A glutamine sits on a helix at the heart of this binding site, on a DUF1330 domain-containing protein from Hyphomicrobiales. Around it lie glutamates, a second helix bearing hydrophobic side chains, and a short strand.

Target sequence: MPAYVVIEVEVTEPAAYEEYRSQVPATIQKHGGKPLARGFTERLEGDTPFDRMSVIEFPDAETARTWFGSDEVRILNAMRQKSARSSAKLIVPS

The starting binder was an antibody Fv: VH: QVQLQQSGAELVKPGASVKLSCKASGYTDEAFLEYWVKQRPGQGLEWIGEINTIFGYTNFNEKFKSKATLTVDKSSSTAYMQLSSLTSEDSAVYYCTRPFAFRYWGQGTLVTVSA VL: DIQMTQSPASLSVSVGETVTITCRASENIFLDVAWYQQKQGKSPQLLVYAGSNLADGVPSRFSGSGSGTQYSLKINSLQSEDFGSYYCQHLLYRPYTFGGGTKLEIK

Here is the predicted structure of the unmutated complex.
Amino acid sequence: MPAYVVIEVEVTEPAAYEEYRSQVPATIQKHGGKPLARGFTERLEGDTPFDRMSVIEFPDAETARTWFGSDEVRILNAMRQKSARSSAKLIVPS
Amino acid sequence: QVQLQQSGAELVKPGASVKLSCKASGYTDEAFLEYWVKQRPGQGLEWIGEINTIFGYTNFNEKFKSKATLTVDKSSSTAYMQLSSLTSEDSAVYYCTRPFAFRYWGQGTLVTVSA
Amino acid sequence: DIQMTQSPASLSVSVGETVTITCRASENIFLDVAWYQQKQGKSPQLLVYAGSNLADGVPSRFSGSGSGTQYSLKINSLQSEDFGSYYCQHLLYRPYTFGGGTKLEIK
């Protein structure tokens, strides 16, 4: 059953954020993931600061958790946290 | 300032192998991917593959998967690309580059495969 | 694999003119496009990343735009040092393919 990681960001340091973002695709593909959607968001409802969203598909939830907790991604997540306000969530298939 | 210094031009015979180097200096420690790009004379650019300079993981364009081998020597901040079973199709300039996007480029190494 | 179709293949223009080079991706690349300039005998240099962001030191006469599958590089008030080749590239997923290039020749 596919699982999905949703990452929302408000970029505060564009060049530093791109350091993170440009190196993420290798880690996603290494773990069998695919970018499903990415873009600027339009607020339909709610009051969050995020204006960008990425949706990443993985073969299953265990693979998504392994990817997110991997050594490479932990380094990248630290870069993201320094250059953007963000959240990351896993949609677990039921 | 990140600088990428590549090894000098190579003149090699068909069927041989060659090992190209790319030494990085002046960088922050946060960028850990290094990419390789091929450009044949008068032609465009092809992505060959990449190496994670911290963990050694590699990924290749399928076209180059059996042609190229990527390694890194952390102690010298030098990445290597070995090209095997050379043919005239391998005659090109080879670049190393580093993120974000392909932001930093080496000066290129010309490889000429000649009988 | 994502294909990047770049046009025109070549262009002959005068200093002071405005030039637009286009790239079409075979699928949505979500603004994950970069543009490079390559002068004769030199390495490529990054001009634009993530669709519209200028790399450091790139003159403001360069601009990137687009969305979805359609992207453009615009050069306003062309200068003599702008001749050379230009390439687009997607960075969405491997392989990171380049457009076929545009050779910009100054009349």

HC and LC mark the antibody's heavy and light chains, and residues without a prefix belong to the target. Numbering runs sequentially along each chain. Every structure and binding outcome here was predicted by computer, and none was measured.

## Design 1: HC Pro99 to Arg

The starting antibody served as the first lead, and its HC Pro99, in CDR-H3, rested against Gln23. Engineered into this lead, the mutation to Arg greatly loosened predicted binding. No reliable placement on the target emerged, perhaps because the long side chain lacked room.

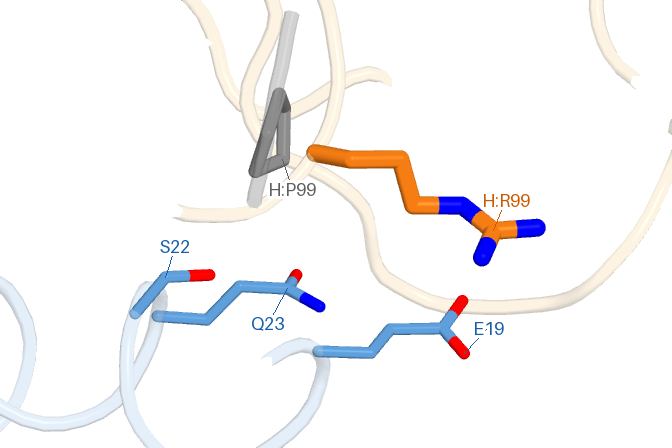
HC Pro99 to Arg near Glu19, Ser22 and Gln23, with the old side chain gray, the new one orange and target residues blue. Here and below, any dashes link polar atoms that lie close in one sampled model; the text follows the consensus of the predictions, so the two can differ.

## Design 2: HC Pro99 to Lys, LC Tyr49 to Gly

Lys replaced the same proline, while Gly replaced LC Tyr49, a framework residue lying against Glu18. In this variant, predicted recognition of the target was far poorer. The antibody found no convincing orientation. Either the added bulk or the missing ring could have been responsible.

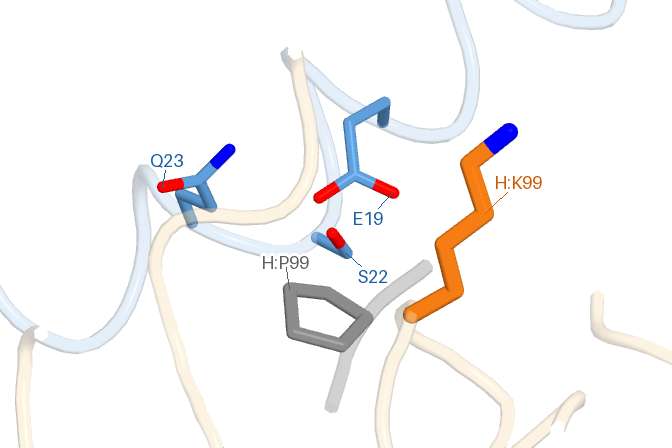
HC Pro99 to Lys near Glu19, Ser22 and Gln23.

## Design 3: HC Tyr57 to Leu

HC Tyr57, in CDR-H2, leaned on Lys30 and Glu72. In the modelled complex, Leu was a strongly affinity-reducing change. The binding geometry became uncertain, suggesting that a branched aliphatic group could not replace the broad ring and its polar tip.

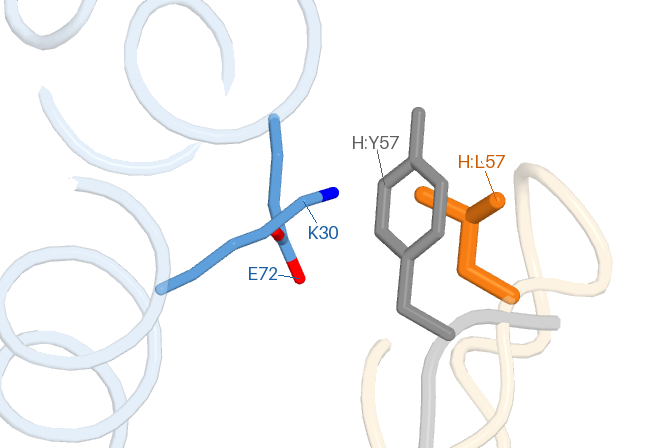
HC Tyr57 to Leu beside Lys30 and Glu72.

## Design 4: HC Leu33 to Val

HC Leu33, in CDR-H1, held Gln23 through packing and a backbone hydrogen bond. In silico, the Val variant's affinity declined relative to the current lead. Val only grazed Gln23 and the hydrogen bond disappeared, so the shorter side chain probably lacked the necessary reach.

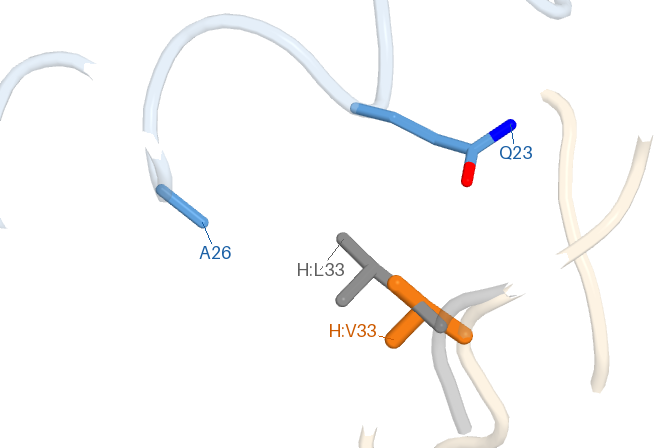
HC Leu33 to Val near Gln23 and Ala26.

## Design 5: LC Tyr96 to His

LC Tyr96, in CDR-L3, brushed Pro25 and Ala26. Versus the current lead, the His variant was predicted to bind about equally well, and it was not kept. His made no lasting target contact, and HC Tyr57 let go of Lys30. Apparently these contacts contributed little.

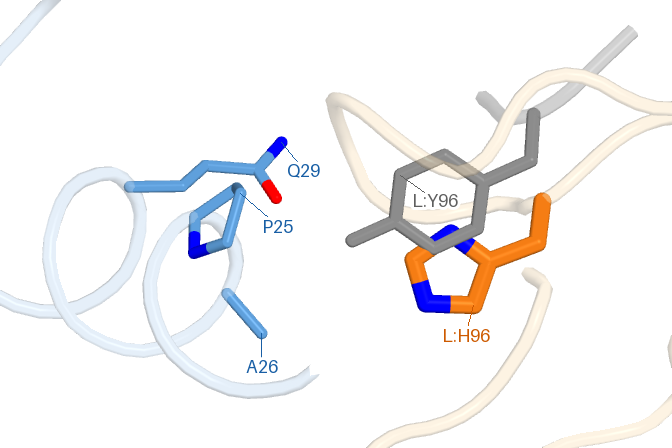
LC Tyr96 to His near Pro25, Ala26 and Gln29.

## Design 6: HC Ala101 to Tyr, LC Leu92 to Ala

HC Ala101 lightly touched Ser22, and LC Leu92 sat against Pro35 on the strand. Engineered into the current lead, the Tyr and Ala mutations sharply loosened predicted binding. The complex had no dependable arrangement. Crowding at the helix and lost hydrophobic packing at the strand were both plausible causes.

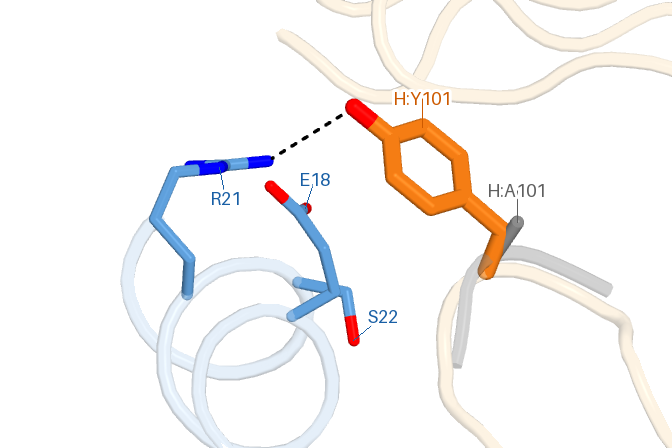
HC Ala101 to Tyr near Glu18, Arg21 and Ser22.

## Design 7: LC Asp32 to Glu

LC Asp32, in CDR-L1, formed salt bridges with Arg21 and Arg38. In the Glu variant, modelled recognition was poorer. The bridges survived and Glu added packing against Arg38, while HC Phe100 lost touch with Ala15. These contacts did not clearly explain the decline, though the extra methylene may have nudged the antibody out of position.

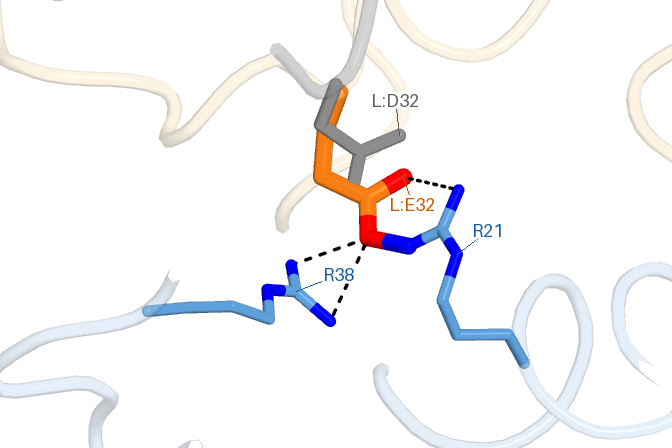
LC Asp32 to Glu beside Arg21 and Arg38.

## Design 8: HC Tyr57 to Val, HC Pro99 to Asp

Val replaced the ring against Lys30 and Glu72, and Asp replaced the proline against Gln23. Together they were computed to be a severely affinity-reducing change. No trustworthy binding mode remained. Losing the ring could have hurt, as could placing an acid near Glu19.

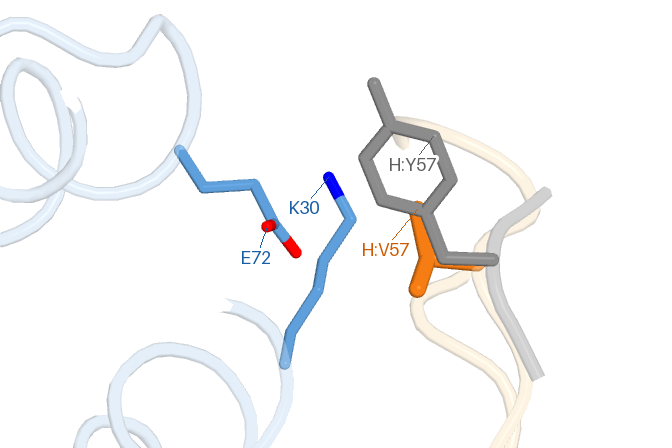
HC Tyr57 to Val, laid onto the earlier design's pose, beside Lys30 and Glu72.

## Design 9: LC Asp32 to Leu

Leu removed the charge that paired with Arg21 and Arg38. In silico, affinity declined steeply relative to the current lead, and the antibody could not be placed reliably. Taken with the milder Glu result, this suggested that the arginines needed an acid, preferably a short one.

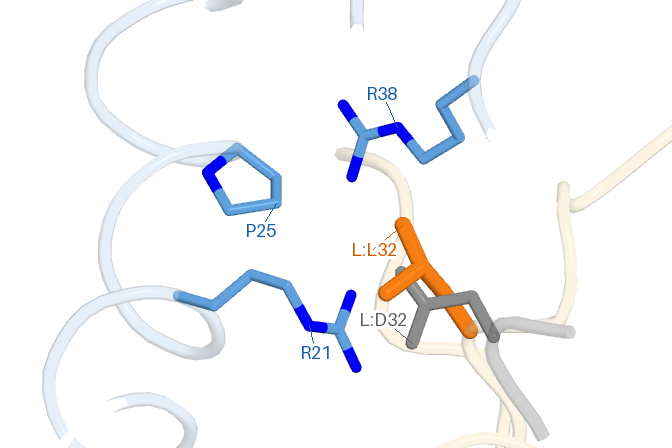
LC Asp32 to Leu near Arg21, Pro25 and Arg38.

## Design 10: HC Phe32 to Ile, HC Leu33 to Tyr

Both original residues made backbone hydrogen bonds to Gln23. HC Phe32 also covered Ile75 and Leu76, while HC Leu33 pressed against Gln23. Versus the current lead, the double mutant was predicted to bind better, and it became the new lead.

HC Tyr33 preserved the Gln23 contacts and added a hydrogen bond to Glu72, linking the two helices. HC Ile32 kept its backbone bond and its contact with Leu76. Elsewhere, HC Ile54 met Ile75, HC Ala101 gained a backbone bond to Ser22, and LC Phe30 reached Pro35, while HC Glu30 lost its salt bridge to Lys82 and HC Tyr57 left Lys30. Tyrosine's reach and hydroxyl offered an appealing explanation, but neither mutation was tested alone.

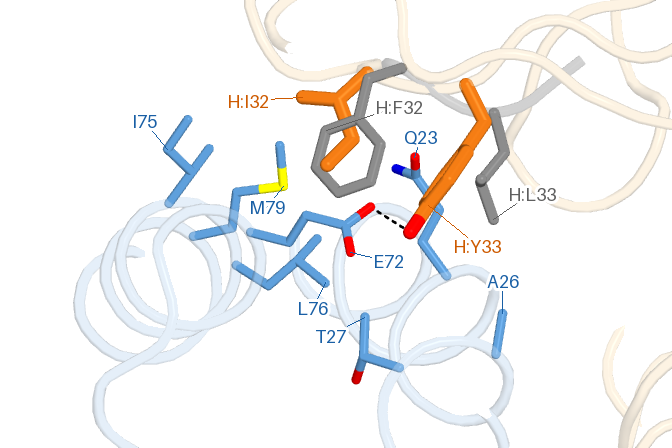
HC Phe32 to Ile and HC Leu33 to Tyr near Gln23, Glu72, Ile75 and Leu76.

## Design 11: HC Phe100 to Pro

HC Phe100 lay across Glu18 and Glu19. Engineered into the current lead, Pro greatly loosened predicted binding. It still touched both glutamates, and HC Ile32 even gained packing against Ile75 and Met79, so the contacts did not explain the loss. Proline may have strained the loop or covered less of the helix.

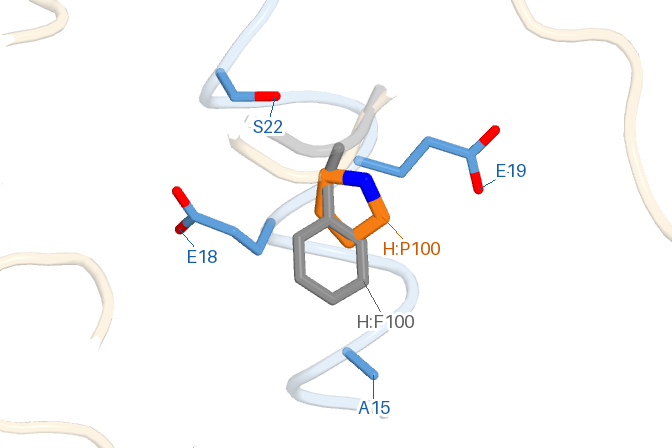
HC Phe100 to Pro near Ala15, Glu18, Glu19 and Ser22.

## Design 12: HC Pro99 to Gly

Gly removed the ring resting on Gln23. In this variant, predicted recognition was better, and the mutation was carried forward.

Gly itself only skimmed Glu19, but new backbone hydrogen bonds joined HC Phe100 to Glu19 and HC Glu30 to Gln23. Those from HC Tyr33 to Gln23 and HC Ala101 to Ser22 disappeared, as did the packing of HC Ile54 on Ile75. A tiny, flexible residue probably let CDR-H3 settle more comfortably against the helix.

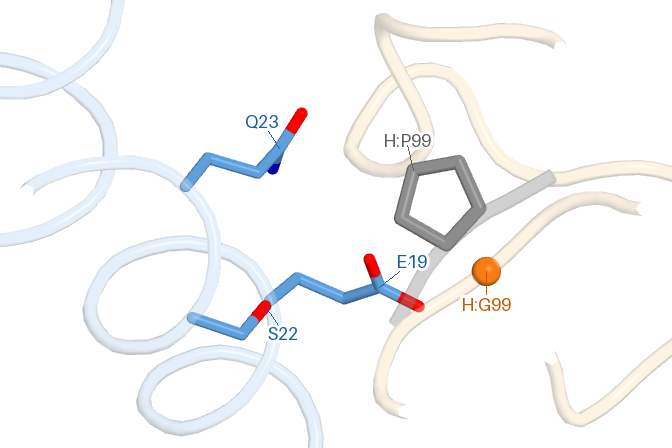
HC Pro99 to Gly near Glu19, Ser22 and Gln23.

## Design 13: HC Ala31 to Leu, HC Gly99 to Leu

Both small residues made glancing contact with Glu19, and HC Ala31 also brushed Gln23. In the modelled complex, the pair of leucines was a heavily affinity-reducing change. No well-defined interface emerged, possibly because one or both crowded the helix.

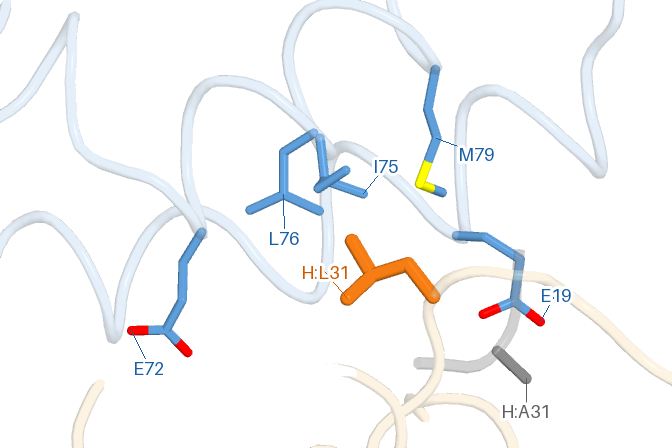
HC Ala31 to Leu, laid onto the earlier design's pose, with Glu19, Glu72, Ile75, Leu76 and Met79.

## Design 14: LC Tyr93 to Leu

LC Tyr93 rested on Gln29. In silico, the Leu variant's affinity was on par with the current lead, which stayed in place. Leu maintained that contact, HC Tyr33 regained its backbone bond to Gln23, and LC Leu92 met Pro35. The aromatic ring seemed dispensable here.

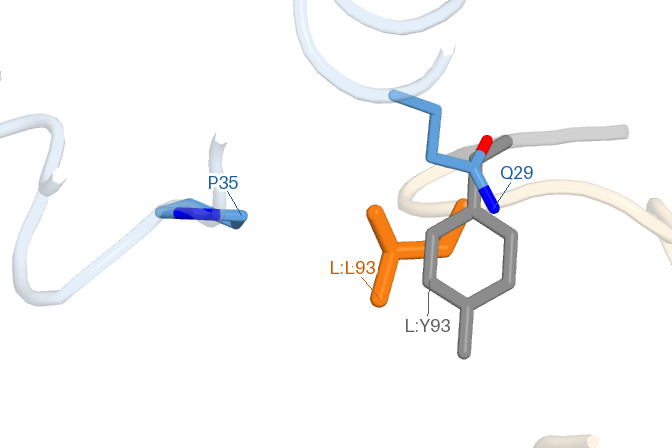
LC Tyr93 to Leu near Gln29 and Pro35.

## Design 15: HC Gly99 to Arg

HC Gly99 scarcely reached Glu19. Versus the current lead, the Arg variant was predicted to bind far worse. Arg formed a salt bridge with Glu19 and some packing appeared elsewhere, but HC Glu30 lost its hold on Glu19, Gln23 and Met79. Accommodating the large side chain apparently cost more than the charge pair returned.

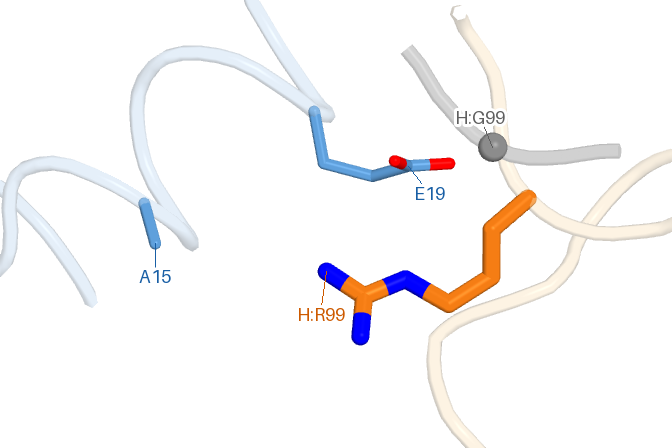
HC Gly99 to Arg near Ala15 and Glu19.

## Design 16: LC Arg94 to Pro

LC Arg94, in CDR-L3, lay against Ala26, hydrogen-bonded to that residue's backbone, and made a backbone bond to Gln29. Engineered into the current lead, Pro tightened predicted binding and was kept.

Pro gave up the Ala26 hydrogen bond, retained the one to Gln29, and nestled against both residues. HC Tyr33 recovered its backbone bond to Gln23, and LC Leu92 replaced LC Phe30 against Pro35. LC Phe30 also lost a backbone bond to Arg38, and LC Tyr93 left Gln29. The compact ring may have fixed the loop in a shape that suited the helix.

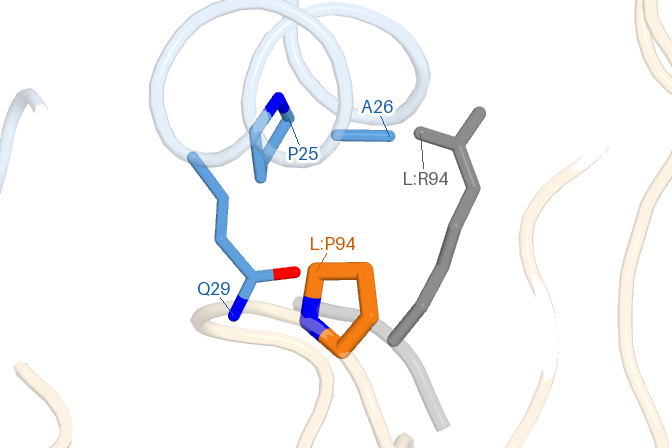
LC Arg94 to Pro near Pro25, Ala26 and Gln29.

## What this target wants

Design 16 was the best overall, with predicted binding far better than the start. It combined HC Phe32 to Ile, HC Leu33 to Tyr, HC Pro99 to Gly and LC Arg94 to Pro.

Final sequence: VH: QVQLQQSGAELVKPGASVKLSCKASGYTDEAIYEYWVKQRPGQGLEWIGEINTIFGYTNFNEKFKSKATLTVDKSSSTAYMQLSSLTSEDSAVYYCTRGFAFRYWGQGTLVTVSA VL: DIQMTQSPASLSVSVGETVTITCRASENIFLDVAWYQQKQGKSPQLLVYAGSNLADGVPSRFSGSGSGTQYSLKINSLQSEDFGSYYCQHLLYPPYTFGGGTKLEIK

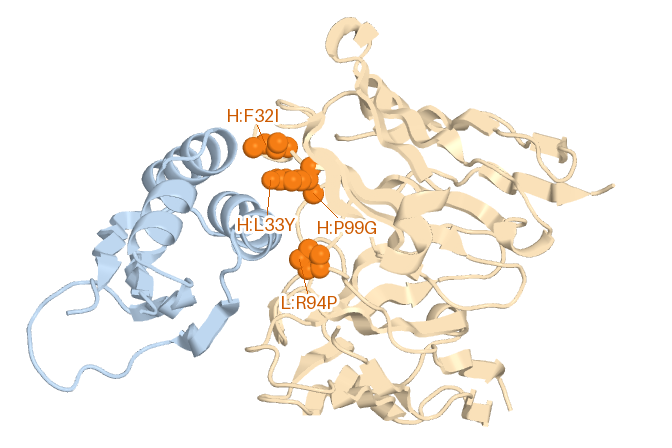
The final complex, with the target pale blue, the binder pale orange and the mutated side chains as orange spheres.

The predictions favored surrounding Gln23 with backbone hydrogen bonds from HC Glu30, HC Ile32 and HC Tyr33, with the tyrosine also reaching Glu72. Aromatic rings covered the flanks: HC Phe100 and LC Tyr49 at Glu18, HC Phe55 and HC Tyr57 at Asp71 and Glu72, and LC Phe30 along the strand. HC Arg103 paired with Glu19, and a short acid, LC Asp32, best suited Arg21 and Arg38.

Loop shape appeared to matter too, with flexible Gly favored at HC position 99 and rigid Pro at LC position 94. LC positions 93 and 96 tolerated the mutations tried. The predictions argued against shortening HC residue 33, removing the aromatic rings of HC Tyr57 or HC Phe100, lengthening or neutralizing LC Asp32, and putting bulk at HC position 99, even when it brought a new salt bridge.